The target is an archaeal heavy metal transporter, possibly just one domain of it.

Target sequence: MSVLELSYICIKSFILLIRMVKIEIKTKGMHCTSCEILVKDSLMEAGVDKVEASYKSGIISVDFDENKISKEDIIKIIKLEGYEIE

Starting antibody, with each chain numbered sequentially: VH: EVQLEQSGAELMKPGASVKISCKATGYTYKKNEIEWIKQRPGHSLEWIGEIDIDDGDTYYNEKVKGKVTFTADASSNTAYMQLSSLTSEDSAVYYCARRDEDGVYWGQGTTLTVSS VL: DIELTQSPATLSVTPGDSVSLSCRASQSVRFLFHWYQQKSHESPRLLIKYANQLDSGIPSRFSGSGSGTDFTLSINSVETEDFGVYFCQQFLQPPTTFGGGTKLDIK

Computed backbone of the complex, before any changes:
Amino acid sequence: MSVLELSYICIKSFILLIRMVKIEIKTKGMHCTSCEILVKDSLMEAGVDKVEASYKSGIISVDFDENKISKEDIIKIIKLEGYEIE
Amino acid sequence: EVQLEQSGAELMKPGASVKISCKATGYTYKKNEIEWIKQRPGHSLEWIGEIDIDDGDTYYNEKVKGKVTFTADASSNTAYMQLSSLTSEDSAVYYCARRDEDGVYWGQGTTLTVSS
Amino acid sequence: DIELTQSPATLSVTPGDSVSLSCRASQSVRFLFHWYQQKSHESPRLLIKYANQLDSGIPSRFSGSGSGTDFTLSINSVETEDFGVYFCQQFLQPPTTFGGGTKLDIK
């Protein structure tokens, strides 16, 4: 295995790790714990790795792999549940 | 492990007021909300409303507005429900409950009897 | 308010029978729906959460199915400890509402 092949393997592994992302989205329109459950379920079904939601703060926190789902898709799901993005 | 311990049975006269307590034990990292539920003999369960013990936020069933007041003491992790202007229709077993993602935990119930 | 209609009101069975209890909502409650068992002079006990998930410590002879408006609680091979009243609950939106109950009696 050459030095170039080892360097390529290391770079490729590092690029894959960078694709894991955490975002926080401020929203408006959640009013109860059931709203949290529903949006969490919809996002988990779409393939995100982790979701936390608070109707009191309006913040939805999402951990996801950009190779599997985009930020734009996440926002679309939140809007389909009836919430506005601030 | 969450446990809810309610105050004891009450015998009251019409027109009086009563305060029922619900002490929560067991730690949670999430919401500290207590729900209150009424069950009259021969009737189903009726949701009264809820209170968040930590910030005092309340939500009442419209049917009980003016009858019921929720309060809480965060230091003792205790929720209270006060019923005012008691009538025979207030005779029931009153439960407190906590719903979280993992389940629903019920207190043992407090029997209220309102008798002339 | 979302109305829950349970049927039958009473069901008389012999231990070993298999039974199904029905609960119908007046509008969709999606999966925000629980089943409870209540025995005489006791608090309700959570049996099935989120329509179809068995709560911890509940025997596997209990199961739940359905979503939206039509829900079923099934008991495979009823045991003597299963007699009591069964309630359904929706918590999609306040006020949280319960069905009228199904009493499971010994024949």
């Amino acid at each position: 295995m050459s030095v170039l092949e080892l360097s390529y393997i290391c770079i490729k592994s590092f690029i894959l790790l960078i694709r894991m992302v955490k975002i926080e989205i401020k929203t408006k329109g959640m009013h109860c714990t059931s709203c949290e459950i529903l949006v969490k379920d919809s996002l988990m079904e779409a393939g995100v790795d982790k979701v936390e939601a608070s109707y009191k703060s309006g913040i939805i926190s999402v951990d996801f792999d950009e190779n599997k789902i985009s930020k734009e898709d996440i926002i679309k799901i939140i809007k389909l549940e009836g919430y506005e993005i601030e | 492990e969450v446990q809810l311990e309610q105050s004891g049975a009450e015998l009251m006269k019409p027109g009086a007021s009563v305060k029922i307590s619900c002490k929560a034990t067991g730690y949670t990292y999430k919401k500290n909300e207590i729900e209150w539920i009424k069950q009259r003999p021969g009737h189903s369960l009726e949701w009264i409303g809820e209170i968040d013990i930590d910030d005092g936020d309340t939500y009442y069933n419209e049917k009980v507005k003016g009858k019921v007041t929720f309060t809480a003491d965060a230091s003792s992790n205790t929720a209270y429900m006060q019923l005012s202007s008691l009538t025979s229709e207030d005779s029931a077993v009153y439960y407190c409950a906590r719903r979280d993602e993992d389940g629903v935990y019920w207190g043992q119930g407090t029997t209220l009897t309102v008798s002339s | 308010d979302i109305e829950l209609t349970q049927s039958p009101a009473t069901l008389s069975v012999t231990p070993g029978d298999s039974v199904s209890l029905s609960c119908r909502a007046s509008q969709s409650v999606r999966f925000l729906f629980h089943w409870y068992q209540q025995k005489s002079h006791e608090s309700p006990r959570l049996l099935i959460k989120y329509a179809n998930q068995l709560d911890s410590g509940i025997p596997s002879r209990f199961s739940g199915s359905g979503s939206g408006t039509d829900f079923t609680l099934s008991i495979n091979s009823v045991e003597t400890e299963d007699f009591g009243v069964y309630f359904c609950q929706q918590f999609l939106q306040p006020p949280t509402t319960f069905g009228g109950g199904t009493k499971l009696d010994i024949k």

All structures and outcomes here are computed predictions, untested by experiment.

Does binding get worse or better with VH K31R + D52E and VL F31Q + Y50F? VH Lys31 and VH Asp52 form salt bridges with the target's Glu36 and Lys56. VL Phe31 rests on target Ile37, Leu38 and Asp41, and VL Tyr50 grazes Ile37. Far worse, the prediction says. The mutant cannot be placed reliably. Both charges survive, so altered reach or the lost VL Phe31 ring may be responsible.

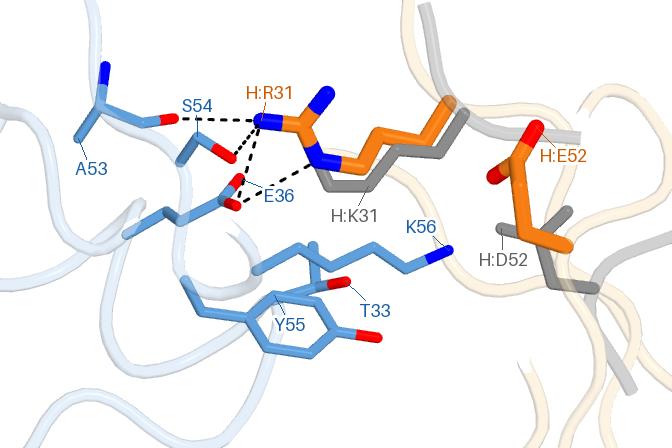
VH K31R + D52E near target Glu36 and Lys56, with old side chains gray, new ones orange and target residues blue. Each close-up shows one of several predicted models, with close polar atoms joined by dashes; only those that persist from model to model count as bonds in the text.

Will VH K31H + VL L32Y engage the target more strongly? These edits replace the partner of target Glu36 and a leucine lying against target Ser34, Ile37 and Leu38. No, much less strongly, by prediction. No dependable pose emerges; tyrosine may be too bulky for the leucine's place.

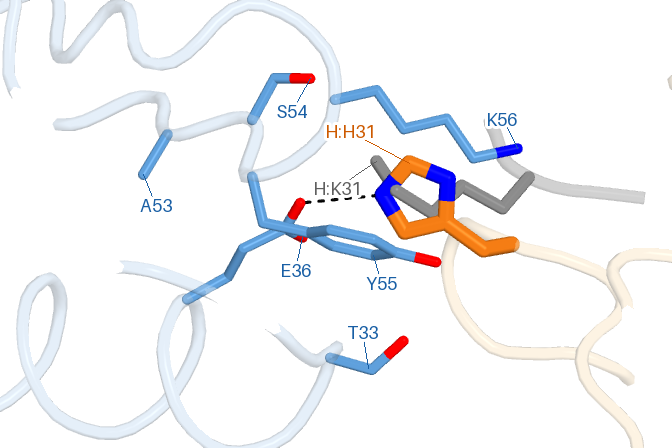
VH K31H near target Thr33, Glu36 and Tyr55.

Can I order VH K31N + VL L92N without losing binding? VH Lys31 pairs with target Glu36, while VL Leu92 brushes Ser34 and Leu38. No, predicted binding drops. The pose is uncertain, and the cost could come from losing either the charge or the hydrophobic side chain.

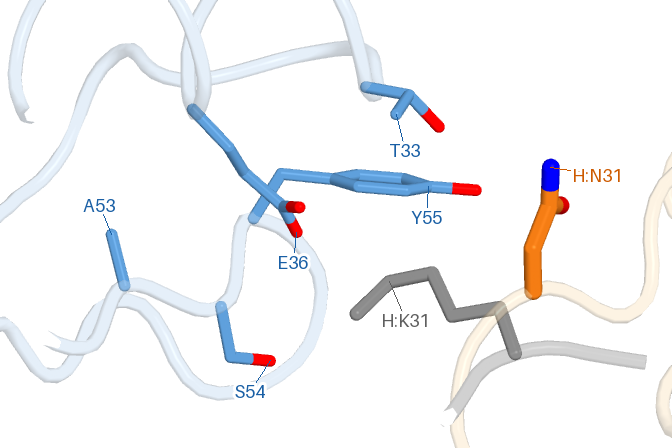
VH K31N near target Thr33, Glu36 and Tyr55.

Does VH K31H + VL T96F hurt binding? Again the lysine facing target Glu36 goes, along with a threonine that has no steady contact. No, it is predicted to help, and this becomes the working design. VH His31 hydrogen-bonds to Glu36 and packs against target Thr33 and Tyr55, while VH Lys30 picks up the Glu36 salt bridge. VL Phe96 stays off the target. The earlier histidine mutant fared badly, so the accompanying edit evidently matters.

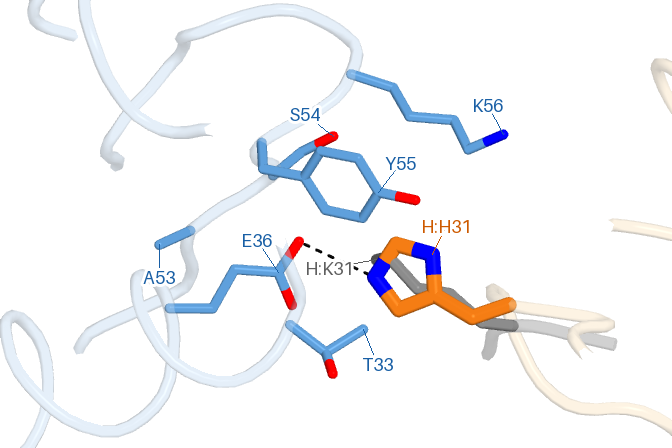
VH K31H beside target Thr33, Glu36 and Tyr55.

Would binding be better or worse after VH K30Q + D52L + D55N and VL F31M? VH Lys30 holds target Glu36 and the Ala53 backbone, both aspartates pair with target Lys56, and VL Phe31 covers Ile37, Leu38 and Asp41. Much worse, as modelled. No trustworthy pose remains, plausibly because so much charge pairing disappears at once.

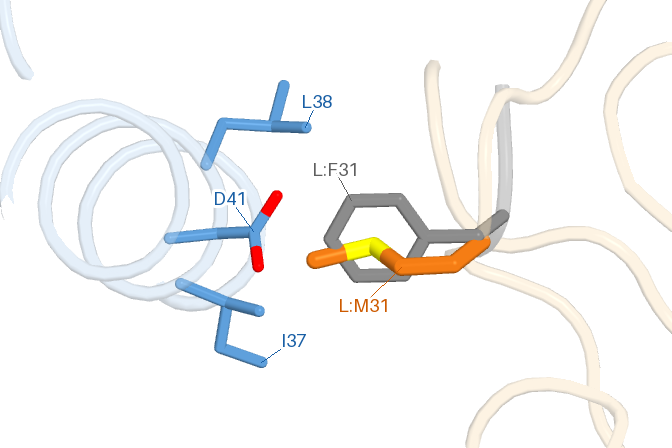
VL F31M near target Ile37, Leu38 and Asp41.

VH Glu101 bridges to target Lys40, and VL Tyr50 just reaches Ile37. Which way does binding move with VH E101W + VL Y50N? Toward worse, according to the prediction. Neither replacement keeps a steady contact, and tryptophan's inability to balance the lysine's charge is a likely cost.

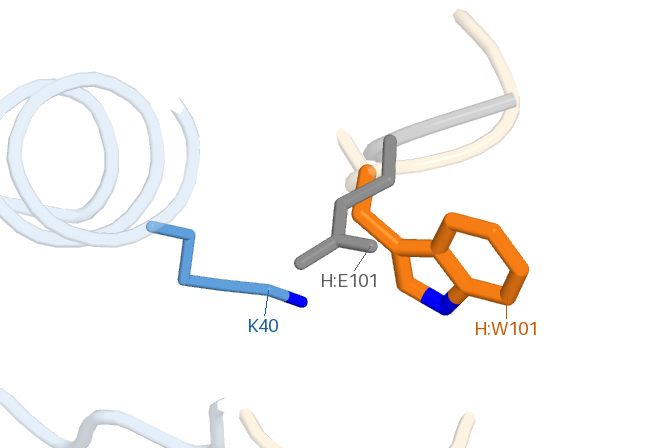
VH E101W near target Lys40.

VH Glu33 hydrogen-bonds to target Tyr55, whereas VH Asp102 has no lasting contact. Will VH E33L + D102Y strengthen binding? Yes, binding is predicted to strengthen, and the mutant becomes the working design. VH Leu33 only skims target Thr33 and Tyr55, and VH Tyr102 makes no steady contact. The gain may be indirect: target Glu52 now takes a hydrogen bond from VH Tyr29 and a salt bridge from VH Lys30.

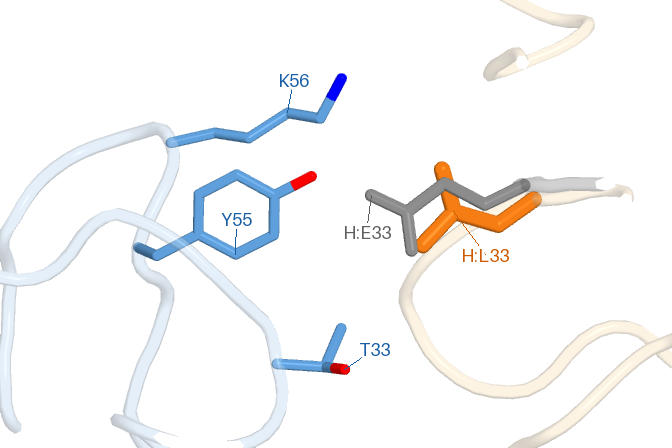
VH E33L near target Thr33 and Tyr55.

Can I order VH K30D + H31K and keep binding? VH Lys30 engages target Glu36, Glu52 and the Ala53 backbone; VH His31 meets Thr33, Glu36 and Tyr55. No, expect a steep drop. VH Lys31 bridges to Glu36, but VH Asp30 puts a negative charge beside that same glutamate, and VH Tyr29 loses Glu52. Repulsion probably contributes.

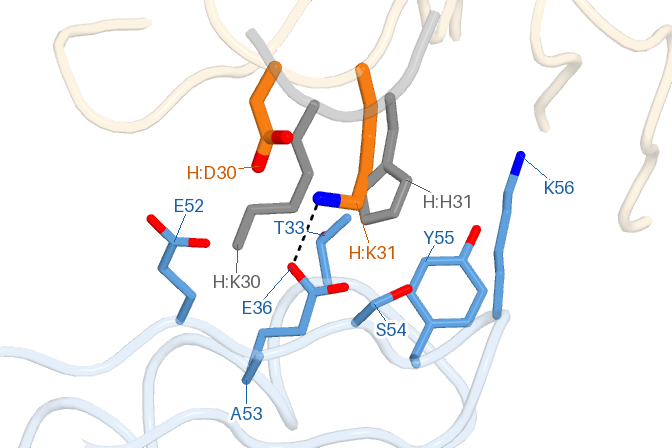
VH K30D + H31K near target Glu36, Glu52 and Tyr55.

Before I order VH K30L + L33V and VL R30H + L92I, do they hurt binding? VH Lys30 pairs with target Glu36 and Glu52, and VL Arg30 pairs with Glu81 while lying on Leu38. Both leucines touch the target only lightly. Yes, predicted binding suffers badly. Both new VL residues pack on Leu38, but neither new VH residue holds a contact. The vanished salt bridges are the likeliest explanation.

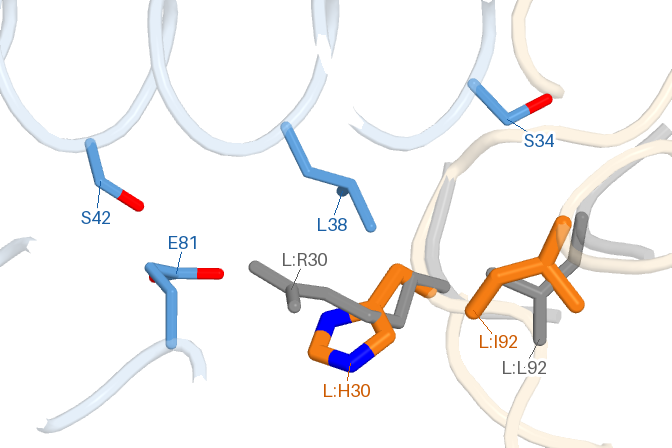
VL R30H + L92I near target Leu38 and Glu81.

Would VH H31F + VL F31K bind better or worse? The histidine hydrogen-bonds to target Glu36, and the phenylalanine covers Ile37, Leu38 and Asp41. Far worse, in the model. VH Phe31 packs against target Thr33, Ser54, Tyr55 and Lys56 but cannot supply that hydrogen bond. VL Lys31 leaves its patch, and the links to target Glu52 disappear. Each edit may contribute.

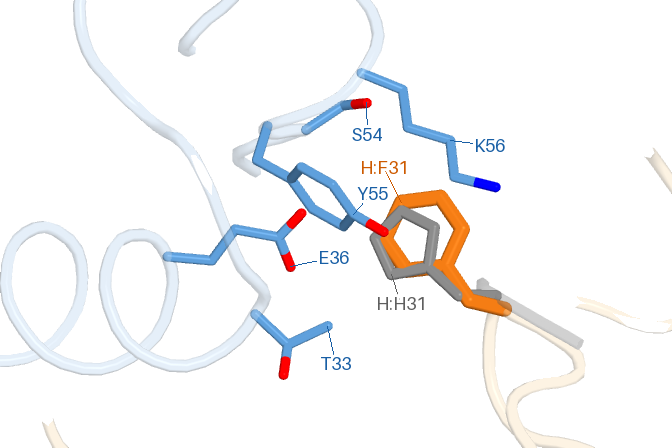
VH H31F beside target Thr33, Glu36 and Tyr55.

How does binding change with VH H31E + VL R30K, which replace the partners of target Glu36 and Glu81? Most likely for the worse, going by the prediction. VH Glu31 still packs but probably repels Glu36. VL Lys30 keeps Leu38 and loses Glu81, suggesting that positive charge alone cannot replace arginine.

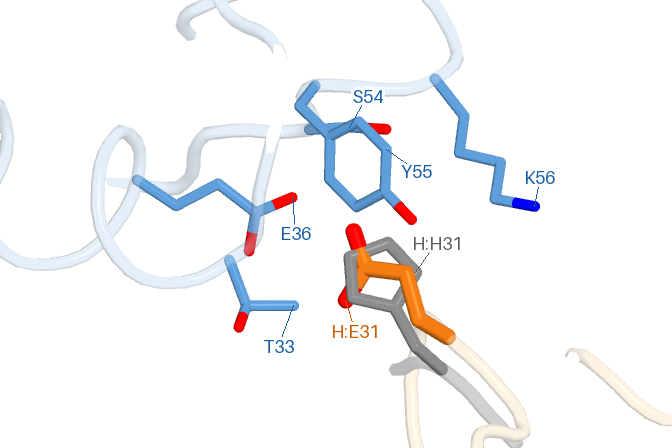
VH H31E beside target Glu36, Tyr55 and Lys56.

Will VH D52Y + VL F91L tighten binding? VH Asp52 pairs with target Lys56, and the VL Phe91 backbone hydrogen-bonds to Ser34. No, computed binding is much weaker. VH Tyr52 hydrogen-bonds to target Tyr55 and packs on it and Lys56, while VH His31 loses Tyr55. VL Leu91 keeps the backbone bond. The new packing may not repay the lost salt bridge, though the missing VL ring could also matter.

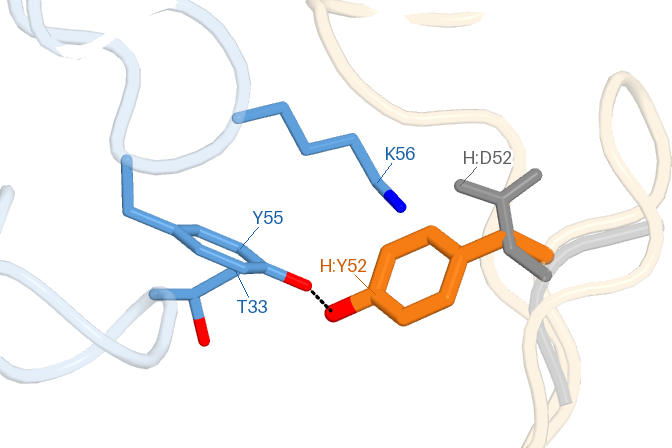
VH D52Y beside target Tyr55 and Lys56.

VH Asp55 also pairs with target Lys56, and VL Tyr50 now rests on Ile37. Is VH D55E + VL Y50S safe to order? No, binding is expected to fall. VH Glu55 preserves the salt bridge, but VL Ser50 loses Ile37 and VH Tyr29 loses Glu52. Serine may simply be too small to cover the isoleucine.

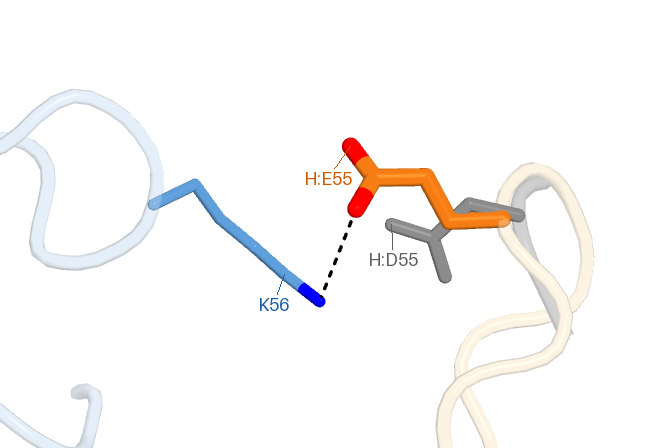
VH D55E beside target Lys56.

Does VH Y29D with VL Y50S + F91L + L92F hurt binding? The old residues respectively bond to target Glu52, cover Ile37, bond to Ser34 through the backbone, and brush Cys32, Ser34 and Leu38. Yes, severely, by prediction. VL Phe92 packs on Leu38 and the backbone bond survives, but VH Asp29 and VL Ser50 hold nothing. Salt bridges to target Glu52 and Lys40 also go, so the damage looks distributed.

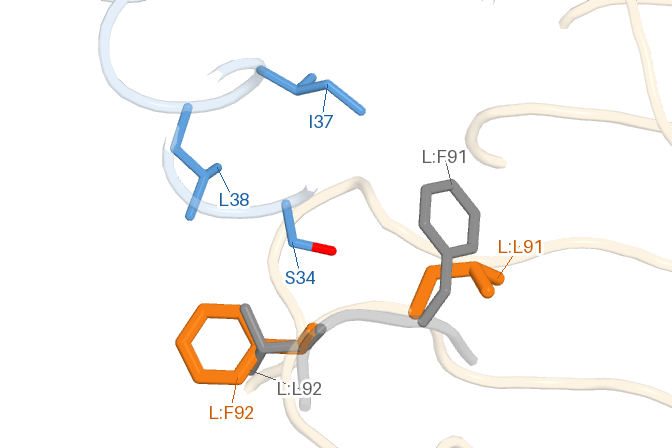
VL F91L + L92F near target Ser34, Ile37 and Leu38.

VH Tyr29 bonds to target Glu52, and VL Phe31 lies across Ile37, Leu38 and Asp41. Would binding be better or worse after VH Y29H + VL F31W? Neither: it is predicted to be similar, so the working design stays. VL Trp31 covers the same patch, suggesting that another aromatic ring will serve. The Glu52 links and some neighboring VL packing are lost, while VH His31 gains target Lys56.

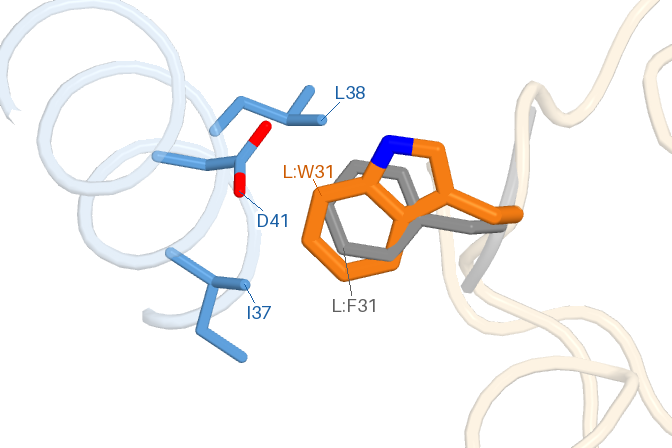
VL F31W against target Ile37, Leu38 and Asp41.

Is binding worse or better with VH H31N + D57N + R99M and VL F91L? These residues respectively meet target Glu36 and its neighbors, pair with Lys56, graze Thr33 and Ser34, and bond to Ser34 through the backbone. Much worse, the model indicates. VH Asn31 makes only glancing contact, and VH Asn57 and VH Met99 make none steadily. Lost packing and polar pairing probably add up, although the backbone bond persists.

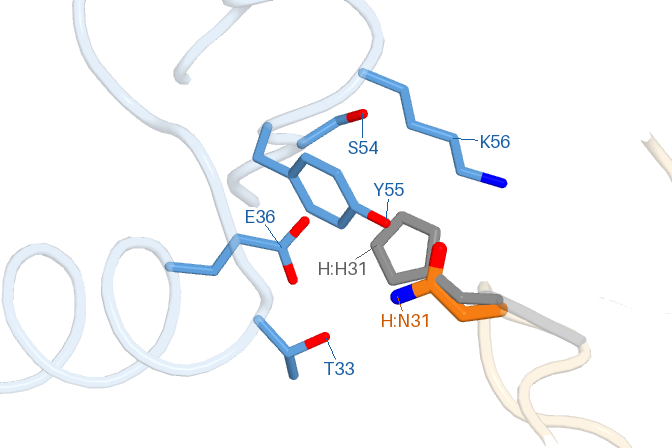
VH H31N near target Thr33, Glu36 and Tyr55.

Will VH Y29P with VL F33L + L92Y + P94F engage the target more strongly? VH Tyr29 bonds to target Glu52, VL Leu92 skims Cys32, Ser34 and Leu38, and the other two have no steady contact. Yes, more strongly, as predicted, making this the working design. VL Tyr92 packs on Leu38 and VL Phe94 on Cys32; VH Pro29 and VL Leu33 stay clear. The added aromatic packing may outweigh VH Lys30 losing its salt bridges and VL Leu32 losing Ile37, though no edit is tested alone.

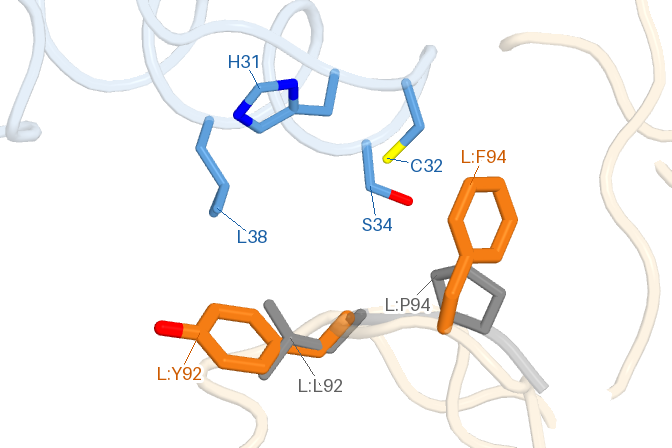
VL L92Y + P94F beside target Cys32 and Leu38.

Can I order VH D52V + D57S and VL L32I + Y50W without worry? VH Asp52 pairs with target Lys56, which VH Asp57 now only grazes. VL Leu32 lies on Ser34 and Leu38, and VL Tyr50 on Ile37. No, predicted binding falls sharply. The pose is unreliable, perhaps because Lys56 loses acidic partners or the reshaped VL residues fit poorly.

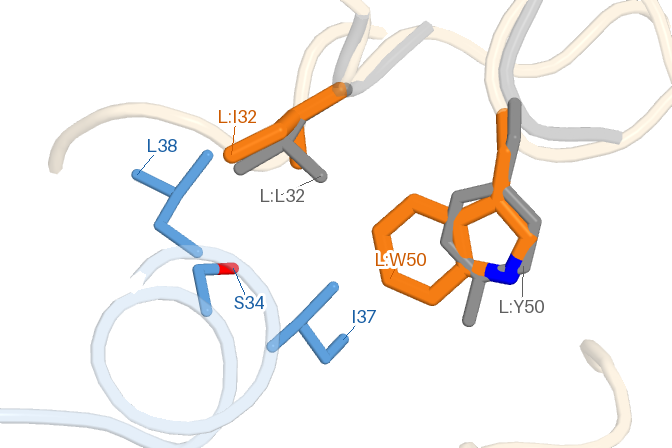
VL L32I + Y50W, overlaid on the earlier design's pose, near target Ser34, Ile37 and Leu38.

The best design carries VH Y29P + K31H + E33L + D102Y and VL F33L + L92Y + P94F + T96F. It is predicted to bind far better than the start, with a confidently modelled interface.

Final sequence: VH: EVQLEQSGAELMKPGASVKISCKATGYTPKHNLIEWIKQRPGHSLEWIGEIDIDDGDTYYNEKVKGKVTFTADASSNTAYMQLSSLTSEDSAVYYCARRDEYGVYWGQGTTLTVSS VL: DIELTQSPATLSVTPGDSVSLSCRASQSVRFLLHWYQQKSHESPRLLIKYANQLDSGIPSRFSGSGSGTDFTLSINSVETEDFGVYFCQQFYQFPFTFGGGTKLDIK

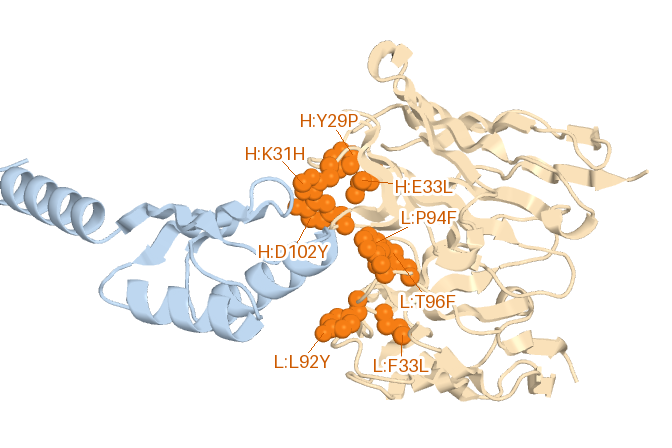
The final complex, with the target pale blue, the binder pale orange and changed side chains as orange spheres.

The predictions favor hydrophobic cover for the target's Ile37 and Leu38: an aromatic ring at VL 31, leucine at VL 32, and tyrosines at VL 50 and 92. VL Phe94 extends that cover to target Cys32, and the VL Phe91 backbone holds Ser34.

Around this patch, they favor matched charges: VH Asp52 and VH Asp55 for target Lys56, VH Glu101 for Lys40, and VL Arg30 for Glu81. Histidine at VH 31 combines packing with a hydrogen bond to target Glu36. VH Lys30 appears worth keeping, ending up against the target's Ala53 backbone and Ser54, while the links to Glu52 seem dispensable.

The predictions argue against acids at VH 30 or 31, nonaromatic residues at VL 31, small polar residues at VL 50, and replacing VH Asp52 or VL Phe91. Since every mutant combines edits, these preferences remain inferences about each position.